# Changing a minibinder against a BclA C-terminal domain-containing protein

The target is a BclA C-terminal domain-containing protein from Bacillota.

Target sequence: MILGGTNIPLSNNQSLGNFTVNASNDIFTIPVTGRYHLTYQVNTTTSLLAGTRLLLNASTPIPGSIFSPTLSTSNYSNNLITNLNAGNTISLQLFGILSVVNLVGGGSTGASLTIIRID

Starting binder: DFRFGPYGMNREEARRMMRRHRREVIRRYGSRRRARRIVRIFNRIIELLERGEESEEFERRLNELLYELVREIRELLNE

In silico complex, binder last:
Amino acid sequence: MILGGTNIPLSNNQSLGNFTVNASNDIFTIPVTGRYHLTYQVNTTTSLLAGTRLLLNASTPIPGSIFSPTLSTSNYSNNLITNLNAGNTISLQLFGILSVVNLVGGGSTGASLTIIRID
Amino acid sequence: DFRFGPYGMNREEARRMMRRHRREVIRRYGSRRRARRIVRIFNRIIELLERGEESEEFERRLNELLYELVREIRELLNE
């Protein structure tokens, strides 16, 4: 039984442009300071007491990115607009009680993260 | 495995999550006997997270309560 969080790897169908990603495909580096539209979706098998959020620089939940449905769900999504600086990192995290949560399709095939600079 | 730290929830975050779900069980299912049992399990977890000293016994006790909570919530949702 795990009570905590884990980064969701996003290795399939990457379109990075000037973004970079770490070897585990779970931490994305912002290339240019600006205003960004962030959107994610996560599909899981069975989940209880779990939520999703975006982490700024590996540890700080981005305000407005948290999606924490009550009790049970299999779909998580959120979107927001926020300012980011060059060199910031973004990761998508699943948190809560994680012992019974699996992504549909085994890892990144059940999740997506889109980061678009608008200004 | 039970983890706290940069990739996990700290105790305060865990307590907030437990209180949020407890509130929803009361709101949606407050008239059911199983819901009262579930609320007591949430309360015990919240108390342990607030006052328990980190140790092998703390981790064992937390895991026991989490398993019981998940089992009882699954039963509630199948009623």
């Amino acid at each position: 039984m795990i009570l905590g969080g884990t980064n969701i790897p996003l290795s399939n169908n990457q379109s990075l442009g000037n973004f970079t990603v770490n070897a585990s495909n779970d931490i994305f580096t912002i290339p240019v300071t600006g205003r960004y539209h962030l959107t994610y979706q996560v599909n899981t098998t069975t989940s209880l007491l779990a939520g999703t959020r975006l982490l700024l620089n590996a540890s700080t939940p981005i305000p407005g990115s948290i999606f924490s449905p009550t009790l049970s769900t299999s779909n998580y999504s959120n979107n927001l607009i926020t300012n980011l600086n060059a060199g910031n990192t973004i990761s998508l995290q699943l948190f809560g009680i994680l012992s019974v949560v699996n992504l549909v399709g085994g890892g990144s095939t059940g999740a997506s993260l889109t980061i678009i600079r608008i200004d | 495995d039970f983890r706290f730290g940069p990739y996990g929830m700290n105790r305060e975050e865990a307590r907030r999550m437990m209180r949020r779900h407890r509130r929803e069980v009361i709101r949606r299912y407050g008239s059911r006997r199983r819901a009262r049992r579930i609320v007591r399990i949430f309360n015990r977890i919240i108390e342990l997270l607030e006052r328990g000293e980190e140790s092998e016994e703390f981790e064992r006790r937390l895991n026991e309560l989490l398993y019981e909570l998940v089992r009882e919530i699954r039963e509630l949702l199948n009623e």

All structures and binding effects here are computed estimates that only experiments could confirm.

## Trial 1: H21→Y + R28→V

Q: What do H21→Y + R28→V do in the binder's first helix?

A: Predicted binding is weaker, so the start remains the working design. Binder H21 rests against target L49, T70 and L71 and hydrogen-bonds to the L71 backbone, while binder R28 bonds to target T70. The variant cannot be placed reliably, but tyrosine may be too bulky here.

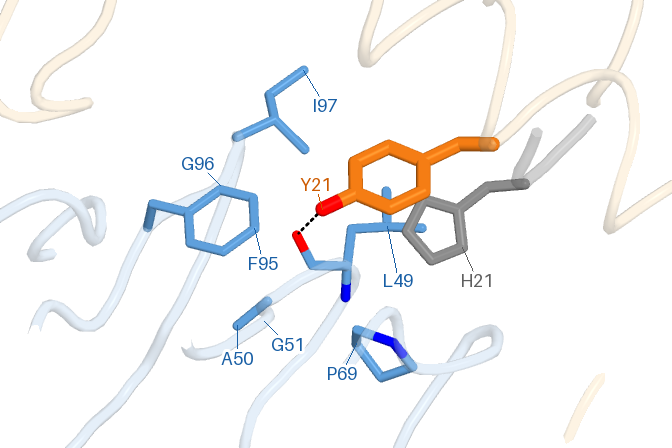
H21→Y near target L49, P69 and F95, with the old side chain gray, the new one orange and target residues blue. Here and below, any dashes link polar atoms that lie close in one sampled model; some don't hold up in repeat predictions, and the text doesn't count them.

## Trial 2: F2→Q + R20→Q + H21→N

Q: How do the amides of F2→Q + R20→Q + H21→N fare?

A: This variant ranks better and becomes the working design. The binder's smaller N21 keeps histidine's packing and its bond to the target L71 backbone. However, binder position 2 leaves target L3, position 20 leaves target S68, and R28 loses its bond to target T70. These contacts do not explain the gain.

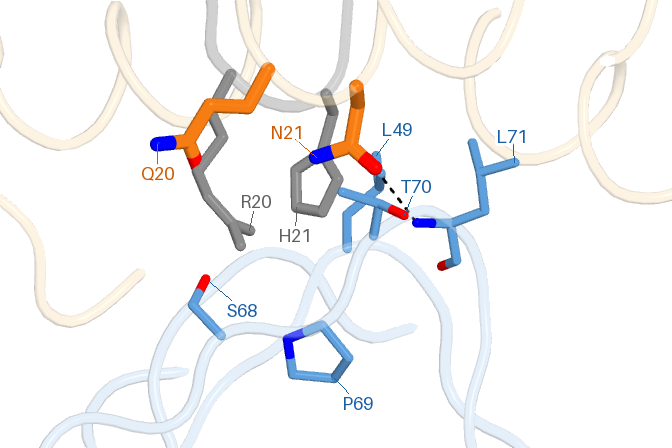
H21→N and R20→Q beside target L49, S68, T70 and L71.

## Trial 3: G8→Q + M9→H + N21→L + Y29→L

Q: What follows from G8→Q + M9→H + N21→L + Y29→L?

A: Computed binding goes down sharply, with no dependable pose. Leucine's side chain cannot replace binder N21's hydrogen bond to target L71, and histidine is more polar than the methionine lying on target F95 and G96. Either could contribute.

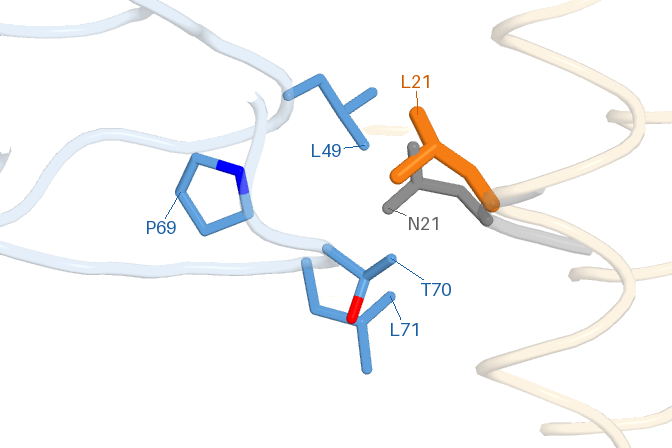
N21→L overlaid on the earlier pose, near target L49, T70 and L71.

## Trial 4: Y7→Q + E13→Q + V25→M + L66→Y

Q: Where does Y7→Q + E13→Q + V25→M + L66→Y rank?

A: It ranks far worse, and its placement is uncertain. Neutral glutamine cannot keep binder E13's salt bridge with target R53. The other changes alter side chains that meet target I97 and L71, so the cost may be shared.

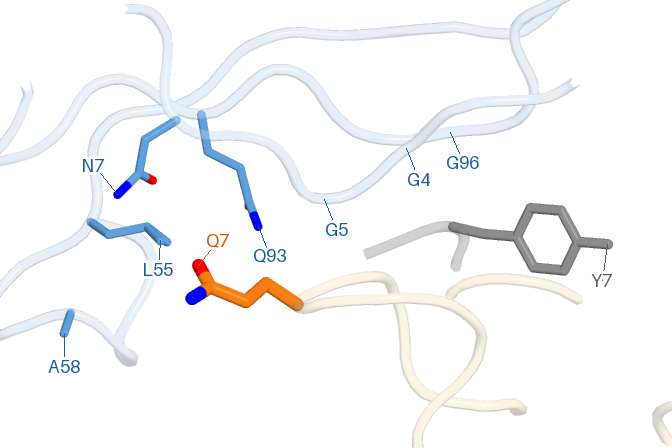
Y7→Q overlaid on the earlier pose, near target G4, G5 and G96.

## Trial 5: G5→T + P6→V + M9→W + I73→F

Q: What happens with G5→T + P6→V + M9→W + I73→F?

A: Predicted affinity falls steeply, and no clear pose emerges. In the working design, M9 sits on target F95 and G96, and I73, in the third helix, meets target L48 and L49. Large, rigid rings may not fit these spots, despite being hydrophobic.

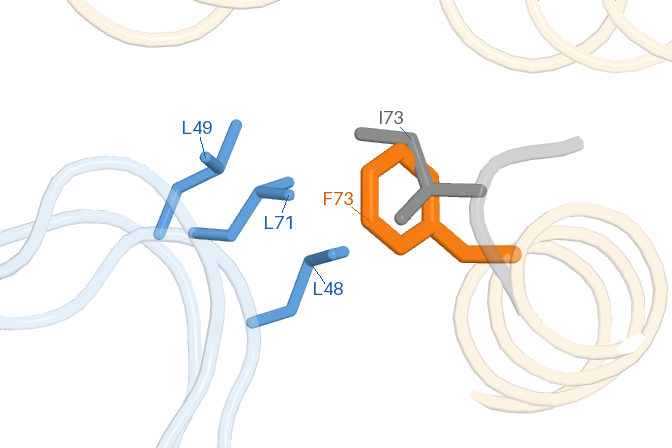
I73→F beside target L48, L49 and L71.

## Trial 6: G5→L + M17→Y

Q: How does G5→L + M17→Y compare?

A: It is a poorer predicted binder, without a trustworthy pose. Binder M17 nestles against target L49, F95 and G96, where flexible methionine may fit more easily than tyrosine. Binder G5 has no stable contact, though replacing it could restrict the loop.

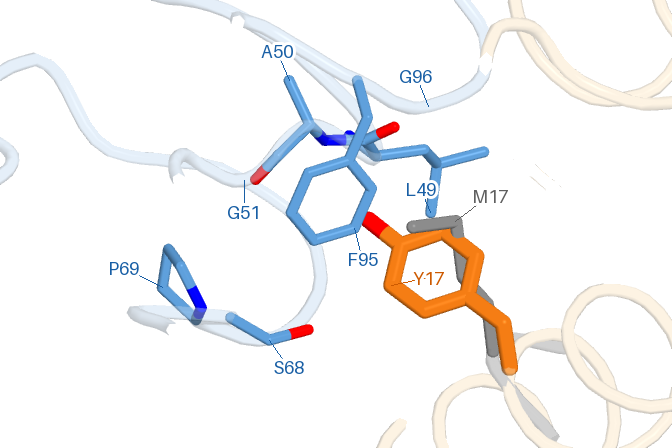
M17→Y among target L49, A50, F95 and G96.

## Trial 7: M9→T + M17→E + R28→M

Q: What is the effect of M9→T + M17→E + R28→M?

A: Predicted binding is much weaker, and the complex is unresolved. Both binder methionines covering target F95 and G96 are replaced, one by a short polar residue and one by an acid. Burying a charge there is probably costly, although R28→M, next to target L71, could also matter.

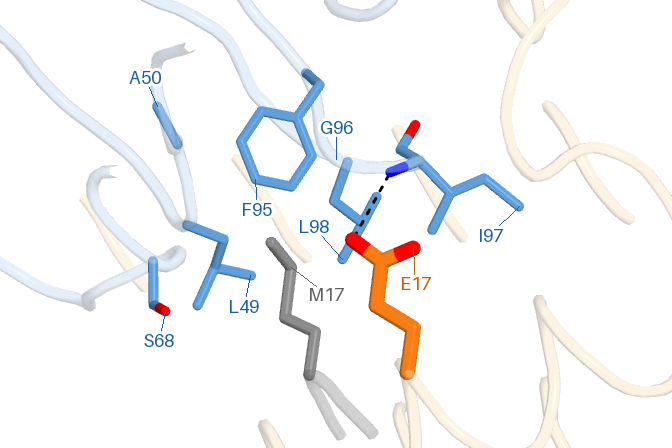
M17→E near target L49, F95 and G96.

## Trial 8: R3→H + P6→L

Q: What do R3→H + P6→L do in the binder's opening loop?

A: Predicted affinity rises greatly, and both changes join the working design. Binder P6 only grazes target G4 and G5, whereas L6 packs against target I2 and I97 and forms a backbone hydrogen bond with target L3. Leucine offers a backbone NH that proline lacks, which may help the loop settle.

Binder H3 brushes target L98 and S99, binder F4 gains target I97 and S99, and binder G5 bonds to the target L98 backbone, though binder Y7 leaves target I97. Neither change can take sole credit.

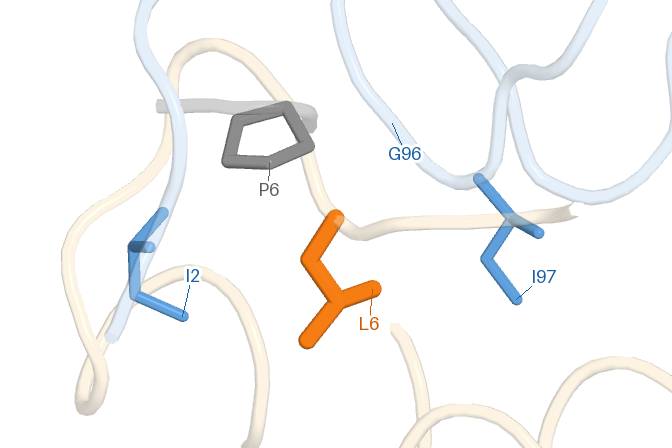
P6→L near target I2, G96 and I97, with the old binder laid onto the new pose.

## Trial 9: L6→E + R28→K

Q: How does the design respond to L6→E + R28→K?

A: Computed binding goes far down, leaving no reliable pose. Glutamate puts a charge where binder L6 meets target I2 and I97, a likely mismatch. Lysine keeps the positive charge beside target L71 and seems the milder change.

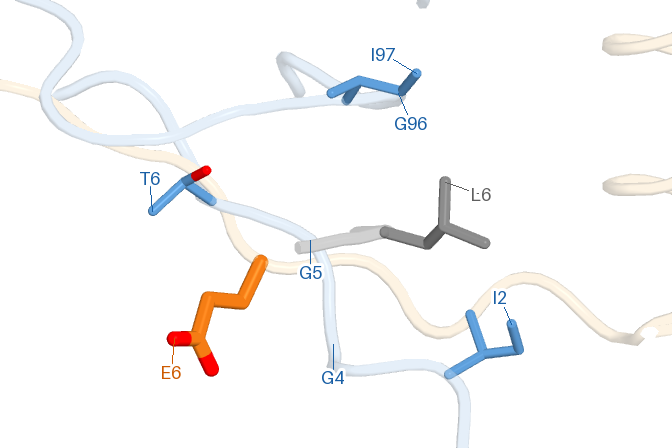
L6→E overlaid on the earlier pose, near target I2 and I97.

## Trial 10: H3→F + E54→A + I73→P

Q: What comes of H3→F + E54→A + I73→P?

A: The variant ranks far worse and cannot be positioned with confidence. Proline may distort the helix where binder I73 meets target L48 and L49. Binder H3 and E54 have little or no target contact to lose.

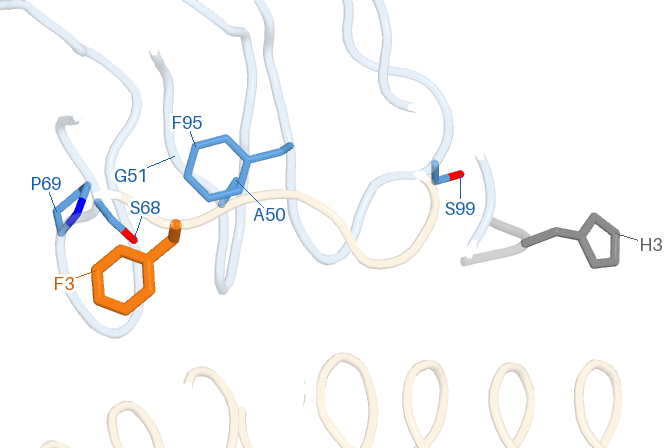
H3→F overlaid on the earlier pose, with target P69, F95 and S99.

## Trial 11: Y7→Q + Y29→L

Q: What if two tyrosines are replaced, with Y7→Q + Y29→L?

A: Predicted affinity falls. Binder Q7 keeps the backbone bond to target G96 and still touches target G4 and L98, but loses target L3. Binder position 29 gives up a faint contact with target L71. The smaller packing surface may explain the decline.

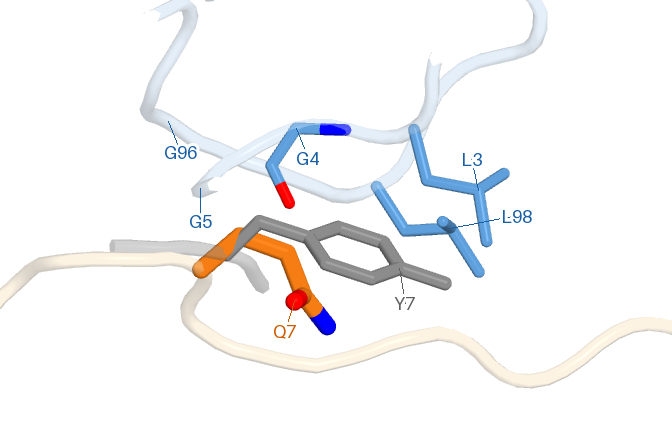
Y7→Q beside target L3, G4, G96 and L98.

## Trial 12: M18→L + Q20→R + S31→G + L77→E

Q: How does M18→L + Q20→R + S31→G + L77→E fare?

A: It is a far better predicted binder and becomes the working design. The restored binder R20 hydrogen-bonds to both side chain and backbone of target S68. Binder E77 does likewise with target S72, which leucine only skims, and binder Q2 now bonds to target S99.

Binder position 18 loses target I97, position 31 stays off the interface, and binder F4, G5 and L6 shed some contacts. The new serine bonds plausibly outweigh these losses, though no change is tested alone.

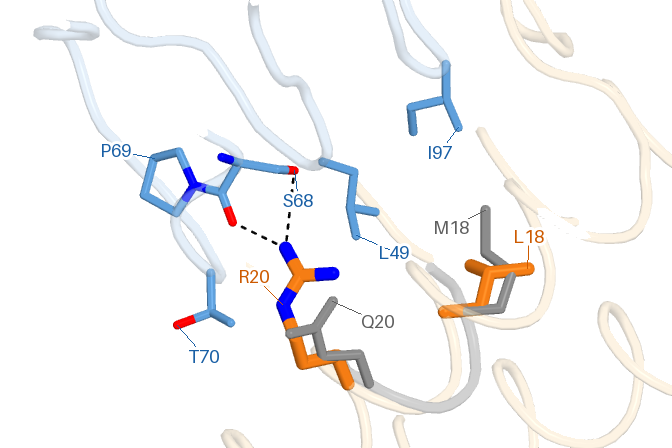
Q20→R and M18→L with target S68, T70 and I97.

## Trial 13: Y7→V + E24→R

Q: Where does Y7→V + E24→R land?

A: It ranks far worse. Binder V7 retains the backbone bond to target G96 but trades tyrosine's broad packing on target G4 and G96 through S99 for target G5 alone. Binder Q2 lets go of target L98 and S99, while binder F4, G5 and L6 regain earlier contacts. Binder R24 still meets target T70 and L71, so the loop is the likelier cause, though reversing the charge may count too.

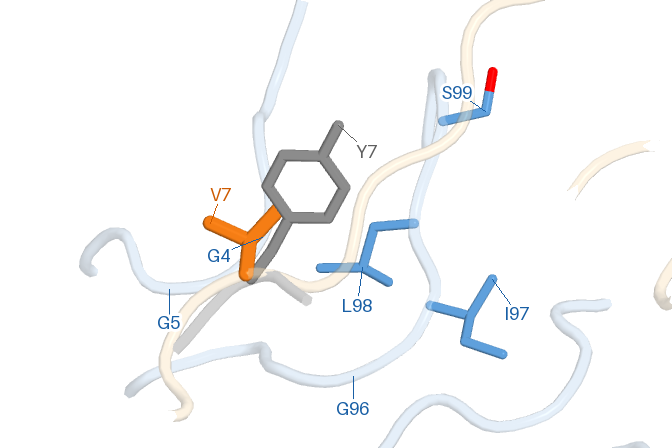
Y7→V near target G4, G5, G96 and L98.

## Trial 14: E13→Y + V25→M

Q: What do E13→Y + V25→M do to the first helix's interface?

A: Predicted binding is far weaker, with no settled pose. Tyrosine cannot form binder E13's salt bridge to target R53, and methionine may crowd target L71. As in trial 4, losing the acid coincides with V25→M, so their effects cannot be separated.

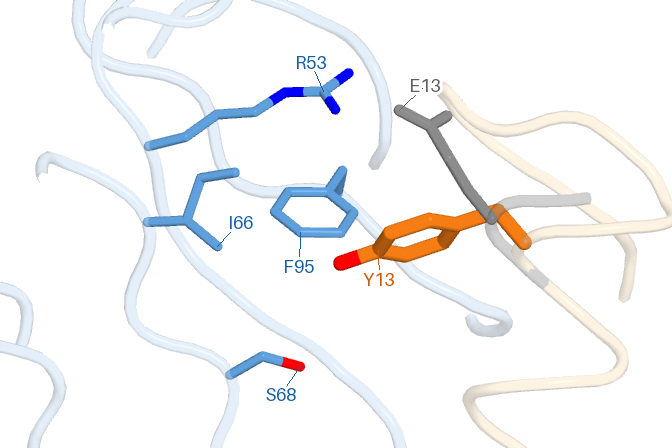
E13→Y beside target R53, I66 and F95.

## Trial 15: Y7→F + G8→Q + N21→F

Q: What results from Y7→F + G8→Q + N21→F?

A: Computed binding goes down markedly, and the arrangement is uncertain. Phenylalanine's ring cannot supply binder N21's bond to target L71. Binder G8, whose backbone bonds to target R53, may also have little room for a side chain.

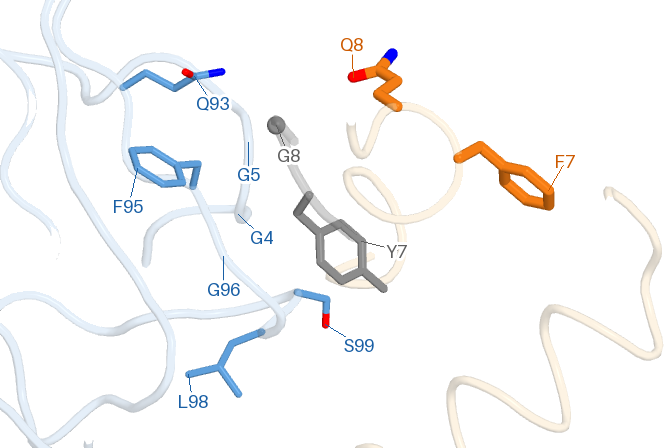
Y7→F and G8→Q overlaid on the earlier pose, near target G4, F95 and G96.

## Trial 16: H3→K + L66→A + E77→L

Q: How does H3→K + L66→A + E77→L compare?

A: It is a much poorer predicted binder, so the working design stands. Binder K3 keeps its backbone bonds to target S99, but binder A66 scarcely reaches target I97, and binder L77 loses the bonds to target S72. Binder Q2 also releases target S99 and V100. New packing by binder M17, N21 and I73 apparently cannot compensate.

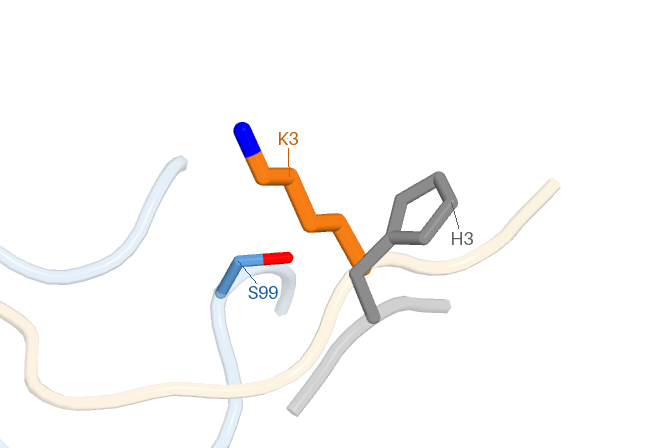
H3→K beside target S99.

## What this target wants from a binder

The best design comes from trial 12 and ranks far better than the start. It carries F2→Q + R3→H + P6→L + M18→L + H21→N + S31→G + L77→E.

Final binder: DQHFGLYGMNREEARRMLRRNRREVIRRYGGRRRARRIVRIFNRIIELLERGEESEEFERRLNELLYELVREIRELENE

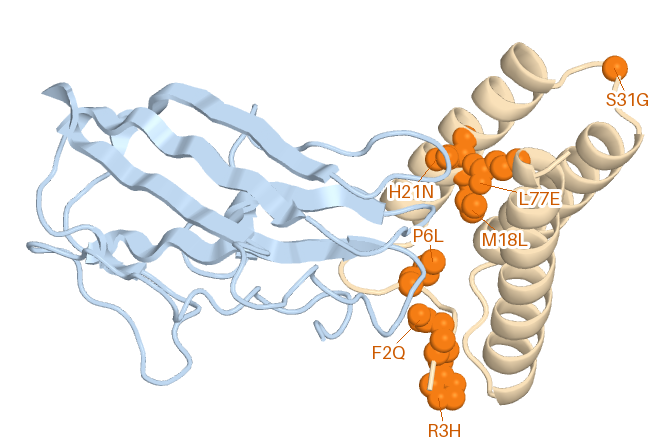
The final complex, with the target pale blue, the binder pale orange and side chains that differ from the start as orange spheres.

The predictions favor an opening loop that hydrogen-bonds along the target backbone from G96 to V100, with glutamine at binder position 2, leucine at 6, tyrosine at 7 and glycine at 8. Flexible methionines at 9 and 17 cover target F95, while aliphatic residues at 25, 66, 69, 70 and 73 meet target L48, L49, L71 and I97.

Around this hydrophobic patch, they favor matched polar partners: binder E13 for target R53, R20 for target S68, a compact N21 for the target L71 backbone, and E77 for target S72.

Because every trial combines changes, individual preferences remain inferences. Still, the predictions argue against acids at binder positions 6 and 17, large rings at 9, 17, 21 and 73, smaller side chains at 7 and 66, and proline in the third helix.